Scientist: The target is small ribosomal subunit protein uS10: MAFKDSGKTPVEPEVAIHRIRITLTSRNVKSLEKVCADLIRGAKEKNLKVKGPVRMPTKTLRITTRKTPCGEGSKTWDRFQMRIHKRLIDLHSPSEIVKQITSISIEPGVEVEVTIADA

The starting nanobody, numbered sequentially rather than by an antibody scheme, is: QVQLVESGGGSVQPGESLRLSCQASGRRIRMGIMAWYRQAPGKQRELVARINLNGEPEYGDSAWGRFTISRDNTRNTVYLQMTSLNVEDTAVYYCNGNIDRGDSPLHFRIYWGRGTQVTVSS

A model of the two together, with the target as the first chain:
Amino acid sequence: MAFKDSGKTPVEPEVAIHRIRITLTSRNVKSLEKVCADLIRGAKEKNLKVKGPVRMPTKTLRITTRKTPCGEGSKTWDRFQMRIHKRLIDLHSPSEIVKQITSISIEPGVEVEVTIADA
Amino acid sequence: QVQLVESGGGSVQPGESLRLSCQASGRRIRMGIMAWYRQAPGKQRELVARINLNGEPEYGDSAWGRFTISRDNTRNTVYLQMTSLNVEDTAVYYCNGNIDRGDSPLHFRIYWGRGTQVTVSS
Repeated sequence: MAFKDSGKTPVEPEVAIHRIRITLTSRNVKSLEKVCADLIRGAKEKNLKVKGPVRMPTKTLRITTRKTPCGEGSKTWDRFQMRIHKRLIDLHSPSEIVKQITSISIEPGVEVEVTIADA
Repeated sequence: QVQLVESGGGSVQPGESLRLSCQASGRRIRMGIMAWYRQAPGKQRELVARINLNGEPEYGDSAWGRFTISRDNTRNTVYLQMTSLNVEDTAVYYCNGNIDRGDSPLHFRIYWGRGTQVTVSS
């Protein structure tokens, strides 16, 4: 006698879905775009709702050093400027899936930070 | 500041073994998915091994059957046991992973270590 597979089973613990923001920064714009593309592709393969990448204003860093390696000669200083490019990607996902996606879609020189994007 | 520091590299002869260690340092950190990569001169960086939070490993083609990744979460350390080393294993080995920062499990960054040299020569 087969009983009651028509009744509702106990609800298993649900995996929490968060609004997650991935912040990507790099000095190399090509690497940044590649990682962004890989992250979005990975998210779509996991059937995640994804927004972005959103391009943020480029930060310029200024670095002052001595003009000579040994520091002799006139007391002059060099200024160097470098550009830091930034992109944002927003997801609705469990945190474990985001950890998986970001662990695969990596490149040296691209900094990846993941935070909750709630108001 | 969070840092990944590799150690255990060195020079060995073919057929010998080495154990690499990678320690994550910092306040209130927890290792997420951790990995070992390597880069030989003139080649691109390649995956050697990856290990998830549950201790489940994944290996790249170069590690097949010879290398074992493991983790010790109490010491915030990941290991790569390398056996049957050959000359083609000569490379800089890099630790990589996502590290949770602060009290929030959804606030993590991806870190790279500075690398440790492994040289296999007769």

All structures and binding effects here are computed predictions, not laboratory measurements.

How does R50->F + F108->Y in the binder look? R50 grazes target S103 and I104, while F108, in CDR3, rests against target V98, K99 and V114, sharing a backbone hydrogen bond with V114.

Colleague: Poor; predicted binding deteriorates sharply. F50 contacts target I104. Y108 keeps the backbone bond and hydrogen-bonds to target T102, but loses V98. The hydroxyl may suit this partly hydrophobic spot badly, though either substitution could be responsible.

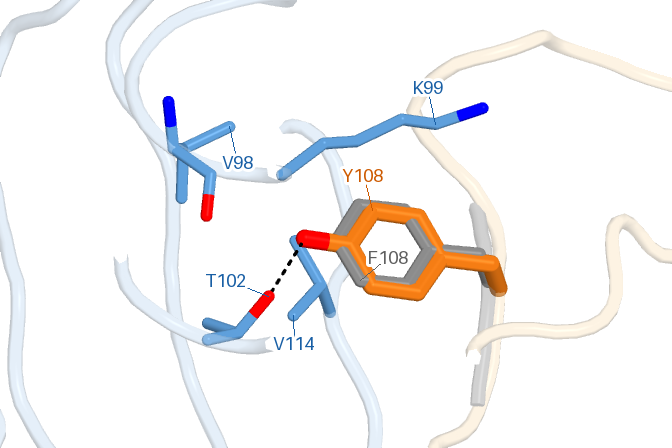
F108->Y beside target V98, K99, T102 and V114, with the old side chain gray, the new orange and target residues blue. The close-ups each come from a single predicted structure, whose polar contacts are dashed; only those that persist from model to model count as bonds in the text.

Scientist: Should I33->Q + R50->L + H107->R keep, gain or lose binding? I33, in CDR1, touches target helix residues K99, Q100 and S103; H107 hydrogen-bonds to target E113 and touches T115.

Colleague: It is likely to lose a great deal. No reliable bound arrangement emerges, so contacts cannot explain why.

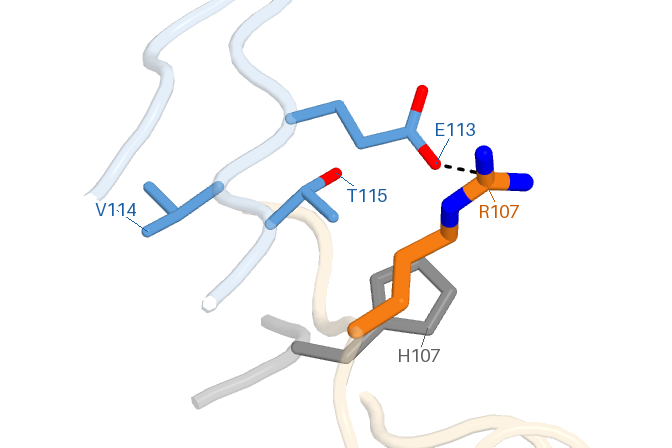
H107->R beside target E113, V114 and T115.

Scientist: Give me a call on I33->H + N98->S + F108->M: keep, cut or indifferent? All three original residues touch target K99.

Colleague: Cut; modelled binding is far worse. H33 retains only target S103, and S98 has no stable contact. M108 keeps the backbone bond and touches target K99, T102 and V114. Thinner packing around K99 is a plausible cause.

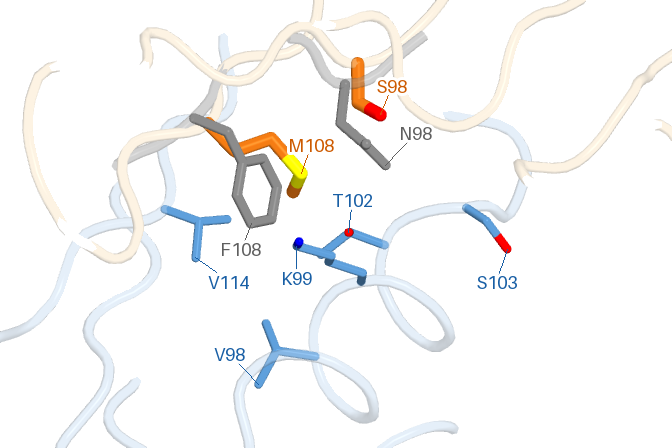
F108->M and N98->S beside target V98, K99, T102, S103 and V114.

Scientist: How about I33->L + R50->L + L106->F? In CDR3, L106 nestles against target H18, S95 and I116.

Colleague: Poor; predicted binding falls steeply, with no convincing pose. Phenylalanine might be too bulky there, but the three effects cannot be separated.

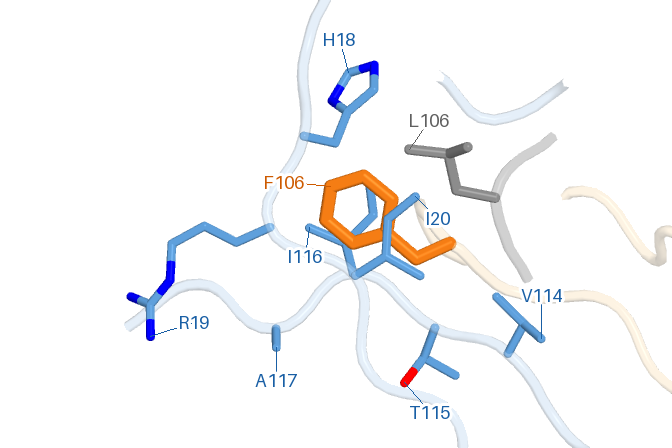
L106->F overlaid on the baseline pose, near target H18, I20 and I116.

Scientist: What is expected of I33->V + S104->A? I33 lies on the target helix, and S104 only brushes target I116.

Colleague: Binding likely stays about level, so the starting design remains the baseline. V33 keeps target K99 and S103 but drops Q100, and A104 makes no lasting contact. Binder D100 loses its salt bridge to target K99, perhaps offset by new packing against target I20 and T102.

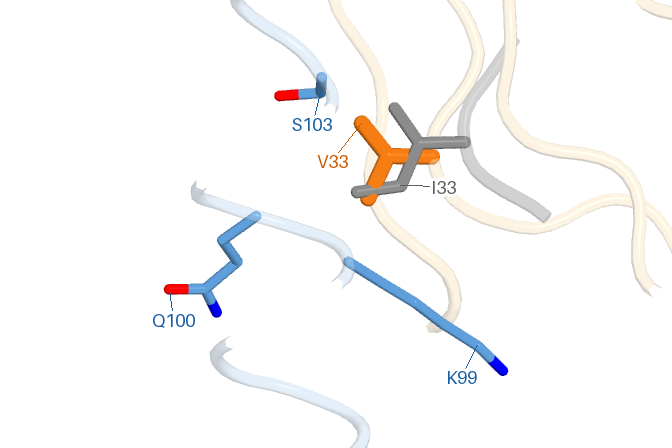
I33->V beside target K99, Q100 and S103.

Scientist: Your call on L53->A + F108->P? L53, in CDR2, skims target E96; F108 pairs with the target strand at V114.

Colleague: Cut; computed binding worsens greatly, and the placement is uncertain. Proline lacks a backbone NH and the aromatic ring, so it probably disrupts both pairing and packing, although it is not tried alone.

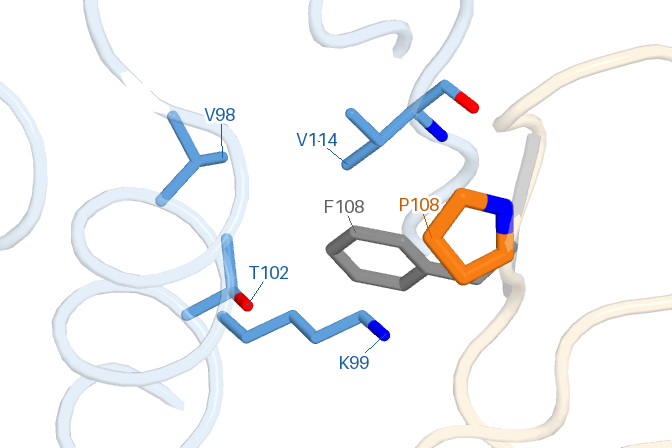
F108->P overlaid on the baseline pose, near target V98, K99, T102 and V114.

Scientist: How does S104->E + L106->H look? S104 hardly reaches target I116, which L106 contacts along with target H18 and S95.

Colleague: Promising: predicted binding improves, and this candidate becomes the baseline. H106 hydrogen-bonds to target H18 and S95 while still touching I116; E104 has no steady partner. That suggests this site welcomes a polar side chain, though neither substitution is isolated.

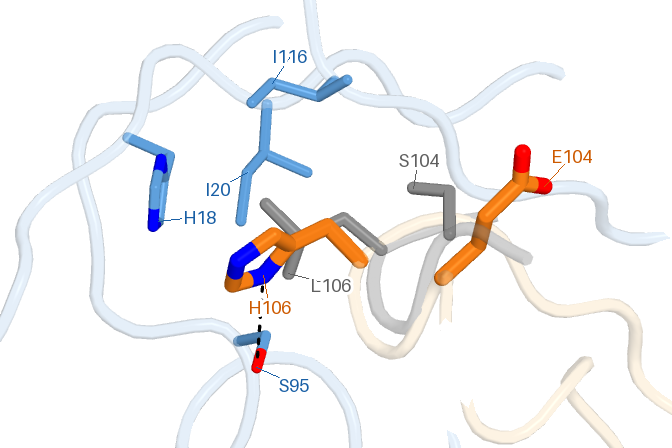
L106->H and S104->E beside target H18, I20, S95 and I116.

Scientist: Would I33->L + R50->K + I110->T keep, gain or lose binding? I33 and R50 sit by the target helix; I110 lies against target V112, their backbones hydrogen-bonded.

Colleague: It is expected to lose heavily. Without a dependable pose, I can only suggest that threonine weakens hydrophobic packing or leucine fits the helix poorly.

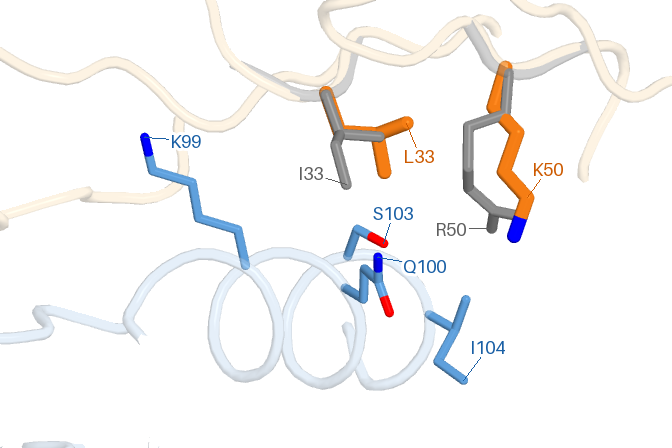
I33->L and R50->K overlaid on the baseline pose, near target K99, Q100, S103 and I104.

Scientist: Keep, cut or indifferent on N98->Q + H106->N? N98 touches target K99, and H106 hydrogen-bonds to target H18 and S95.

Colleague: Indifferent; predicted binding is about flat, and the baseline stands. The longer Q98 hydrogen-bonds to target T102 and the K99 backbone. N106 trades histidine's bonds for backbone pairing with target I116 and contact with A119. Binder D100 loses its salt bridge, so gains and losses may cancel.

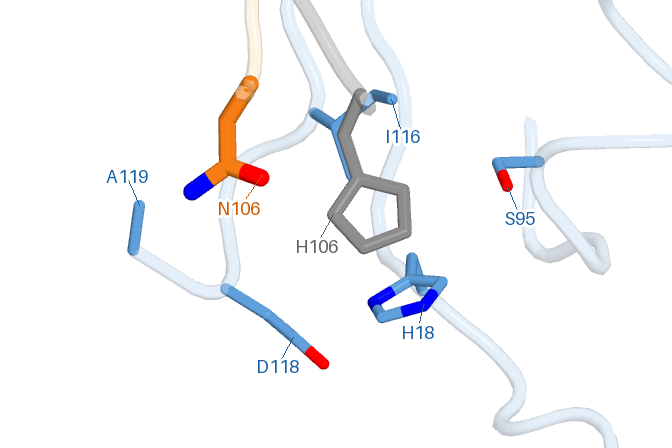
H106->N beside target H18, S95, I116 and A119.

Scientist: How does H106->Y + I110->L look? H106 bonds to target H18 and S95, and I110 pairs with target V112.

Colleague: Poor; modelled binding drops sharply. Y106 touches target H18, S95 and I116 without hydrogen bonds, while L110 preserves the V112 contacts. Tyrosine's bulk, the missing bonds or leucine's different branching could each contribute.

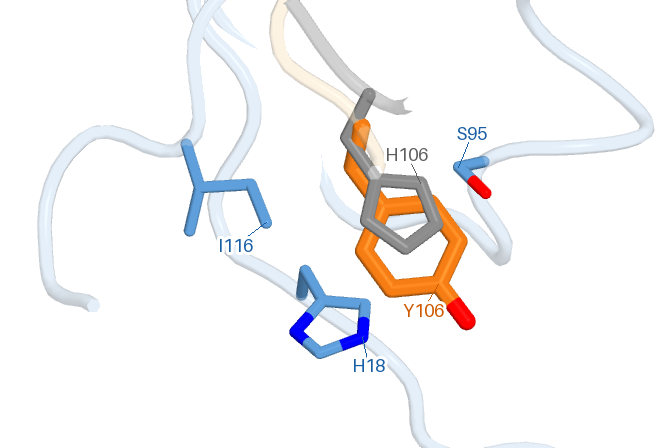
H106->Y beside target H18, S95 and I116.

Scientist: Is N98->Y + R109->L expected to keep, gain or lose binding? N98 leans on target K99, and R109 forms a salt bridge with target E113.

Colleague: A large loss is likely, and no trustworthy pose appears. Leucine cannot pair with glutamate's charge, and tyrosine may crowd the helix.

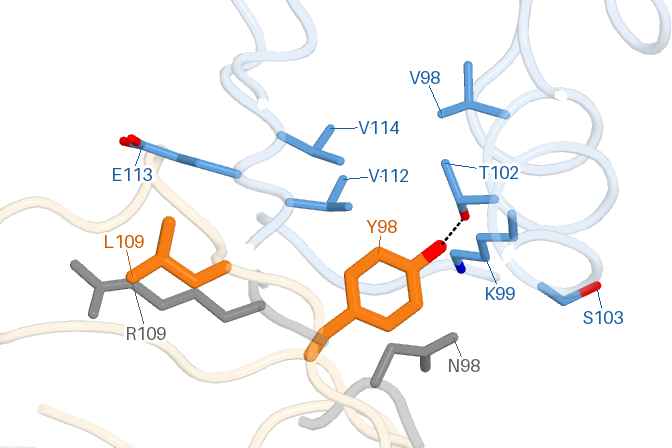
N98->Y and R109->L beside target K99, T102 and E113.

Scientist: Give me a call on R109->L + I110->P. The originals engage target strand residues E113 and V112, respectively.

Colleague: Cut; predicted binding is much weaker, with no settled arrangement. Removing a charge partner and the neighbouring backbone NH probably undermines the strand pairing.

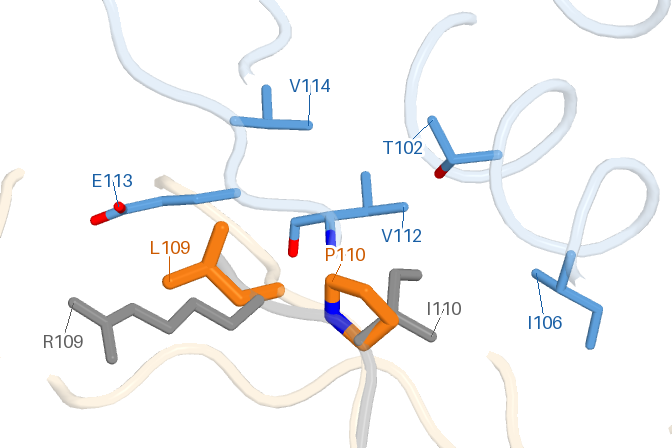
I110->P and R109->L overlaid on the baseline pose, near target I106, V112 and E113.

Scientist: How about N98->Q + H107->T? In the baseline, N98 contacts target K99 and H107 contacts target T115.

Colleague: Promising: computed binding improves, and both join the baseline. Q98 again bonds to target K99 and T102, and T107 touches target E113. Binder H106 leaves target H18 and pairs with the I116 backbone, while binder I110 gains target I106. Threonine's beta branching favors extended strands, which may complement glutamine's reach to the helix.

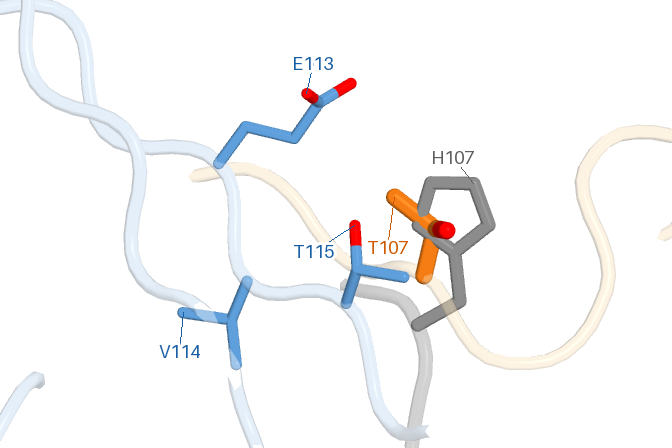
H107->T beside target E113, V114 and T115.

Scientist: Should R50->I + T107->D + F108->L keep, gain or lose binding? R50 now rests on target I104, T107 on target E113, and F108 on target K99 and V114.

Colleague: It is predicted to lose a lot, and its placement is unclear. Aspartate may repel target E113, and leucine may not fill the ring's space.

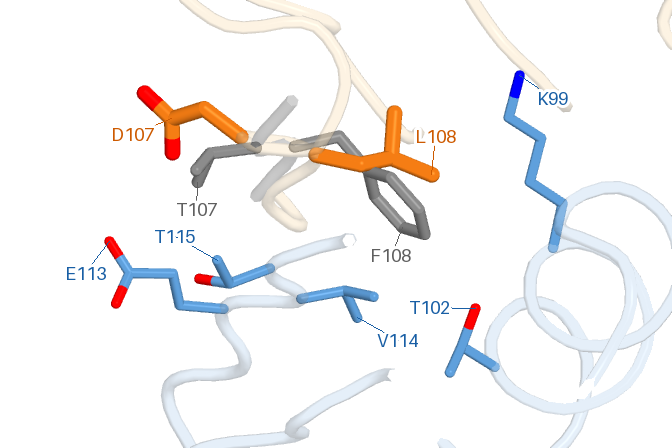
F108->L and T107->D overlaid on the baseline pose, near target K99, E113 and V114.

Scientist: Your call on H106->P + I110->P? The originals form backbone hydrogen bonds with target I116 and V112, respectively.

Colleague: Cut; modelled binding worsens severely, leaving no credible pose. Prolines at both ends of the paired segment probably prevent it from lying along the target strand.

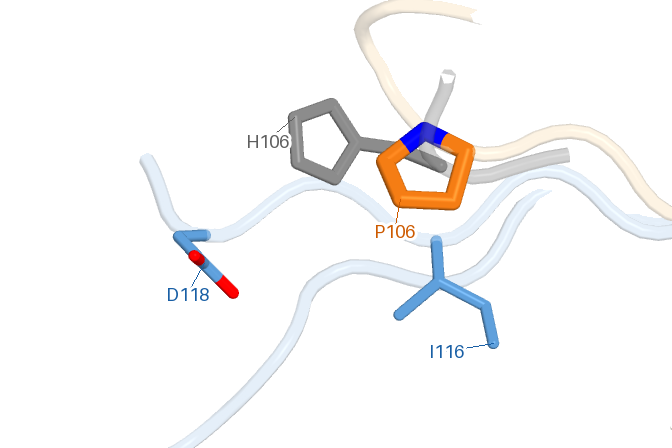
H106->P beside target I116 and D118.

Scientist: How does D100->T + H106->N + T107->V look? D100 now lacks a steady partner, H106 pairs with target I116, and T107 touches target E113.

Colleague: Promising: predicted binding improves, and all three enter the baseline. T100 has no stable contact, N106 keeps the backbone bond, and V107 covers target E113 and T115. Binder F108 gains target I116, and binder E104 no longer sits near the like-charged target E113. Better strand packing and less repulsion may explain the joint gain.

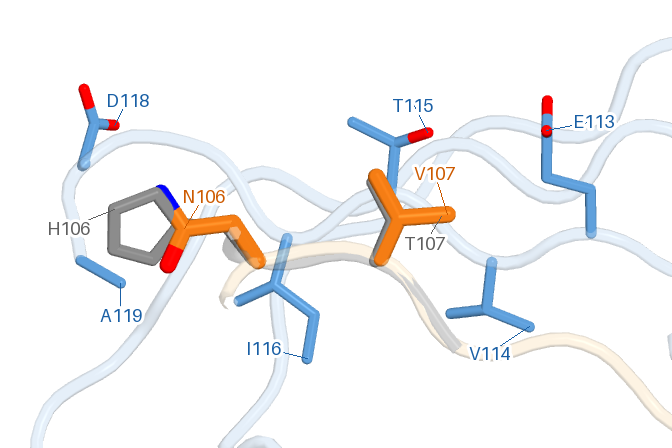
H106->N and T107->V beside target E113, T115 and I116.

Scientist: Which candidate is best overall?

Colleague: That one, with predicted binding far better than the start. It carries N98->Q + D100->T + S104->E + L106->N + H107->V, and its interface is modelled with confidence: QVQLVESGGGSVQPGESLRLSCQASGRRIRMGIMAWYRQAPGKQRELVARINLNGEPEYGDSAWGRFTISRDNTRNTVYLQMTSLNVEDTAVYYCNGQITRGDEPNVFRIYWGRGTQVTVSS

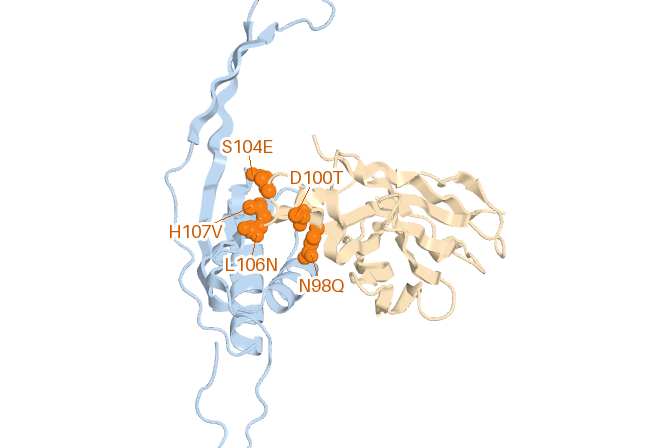
The whole final complex, with the target pale blue, the binder pale orange and side chains that differ from the start as orange spheres.

Scientist: What does this target want from a binder?

Colleague: The predictions favor a CDR3 running along the target strand, with binder positions 106, 108 and 110 backbone-bonded to target I116, V114 and V112. They prefer a modest polar residue at 106, an uncharged beta-branched one at 107, phenylalanine at 108, arginine at 109 opposite target E113, and isoleucine at 110.

At the target helix, they favor binder Q98 hydrogen-bonding to K99 and T102, with isoleucine or valine at binder position 33. Framework residues Y37, R45 and W112, never varied, cover target loop residues I106 and P108.

The predictions argue against proline in the paired segment, large aromatics at binder 98 or 106, charge at 107, and replacing binder R50, F108, R109 or I110. Every candidate combines substitutions, so each single-position preference remains an inference.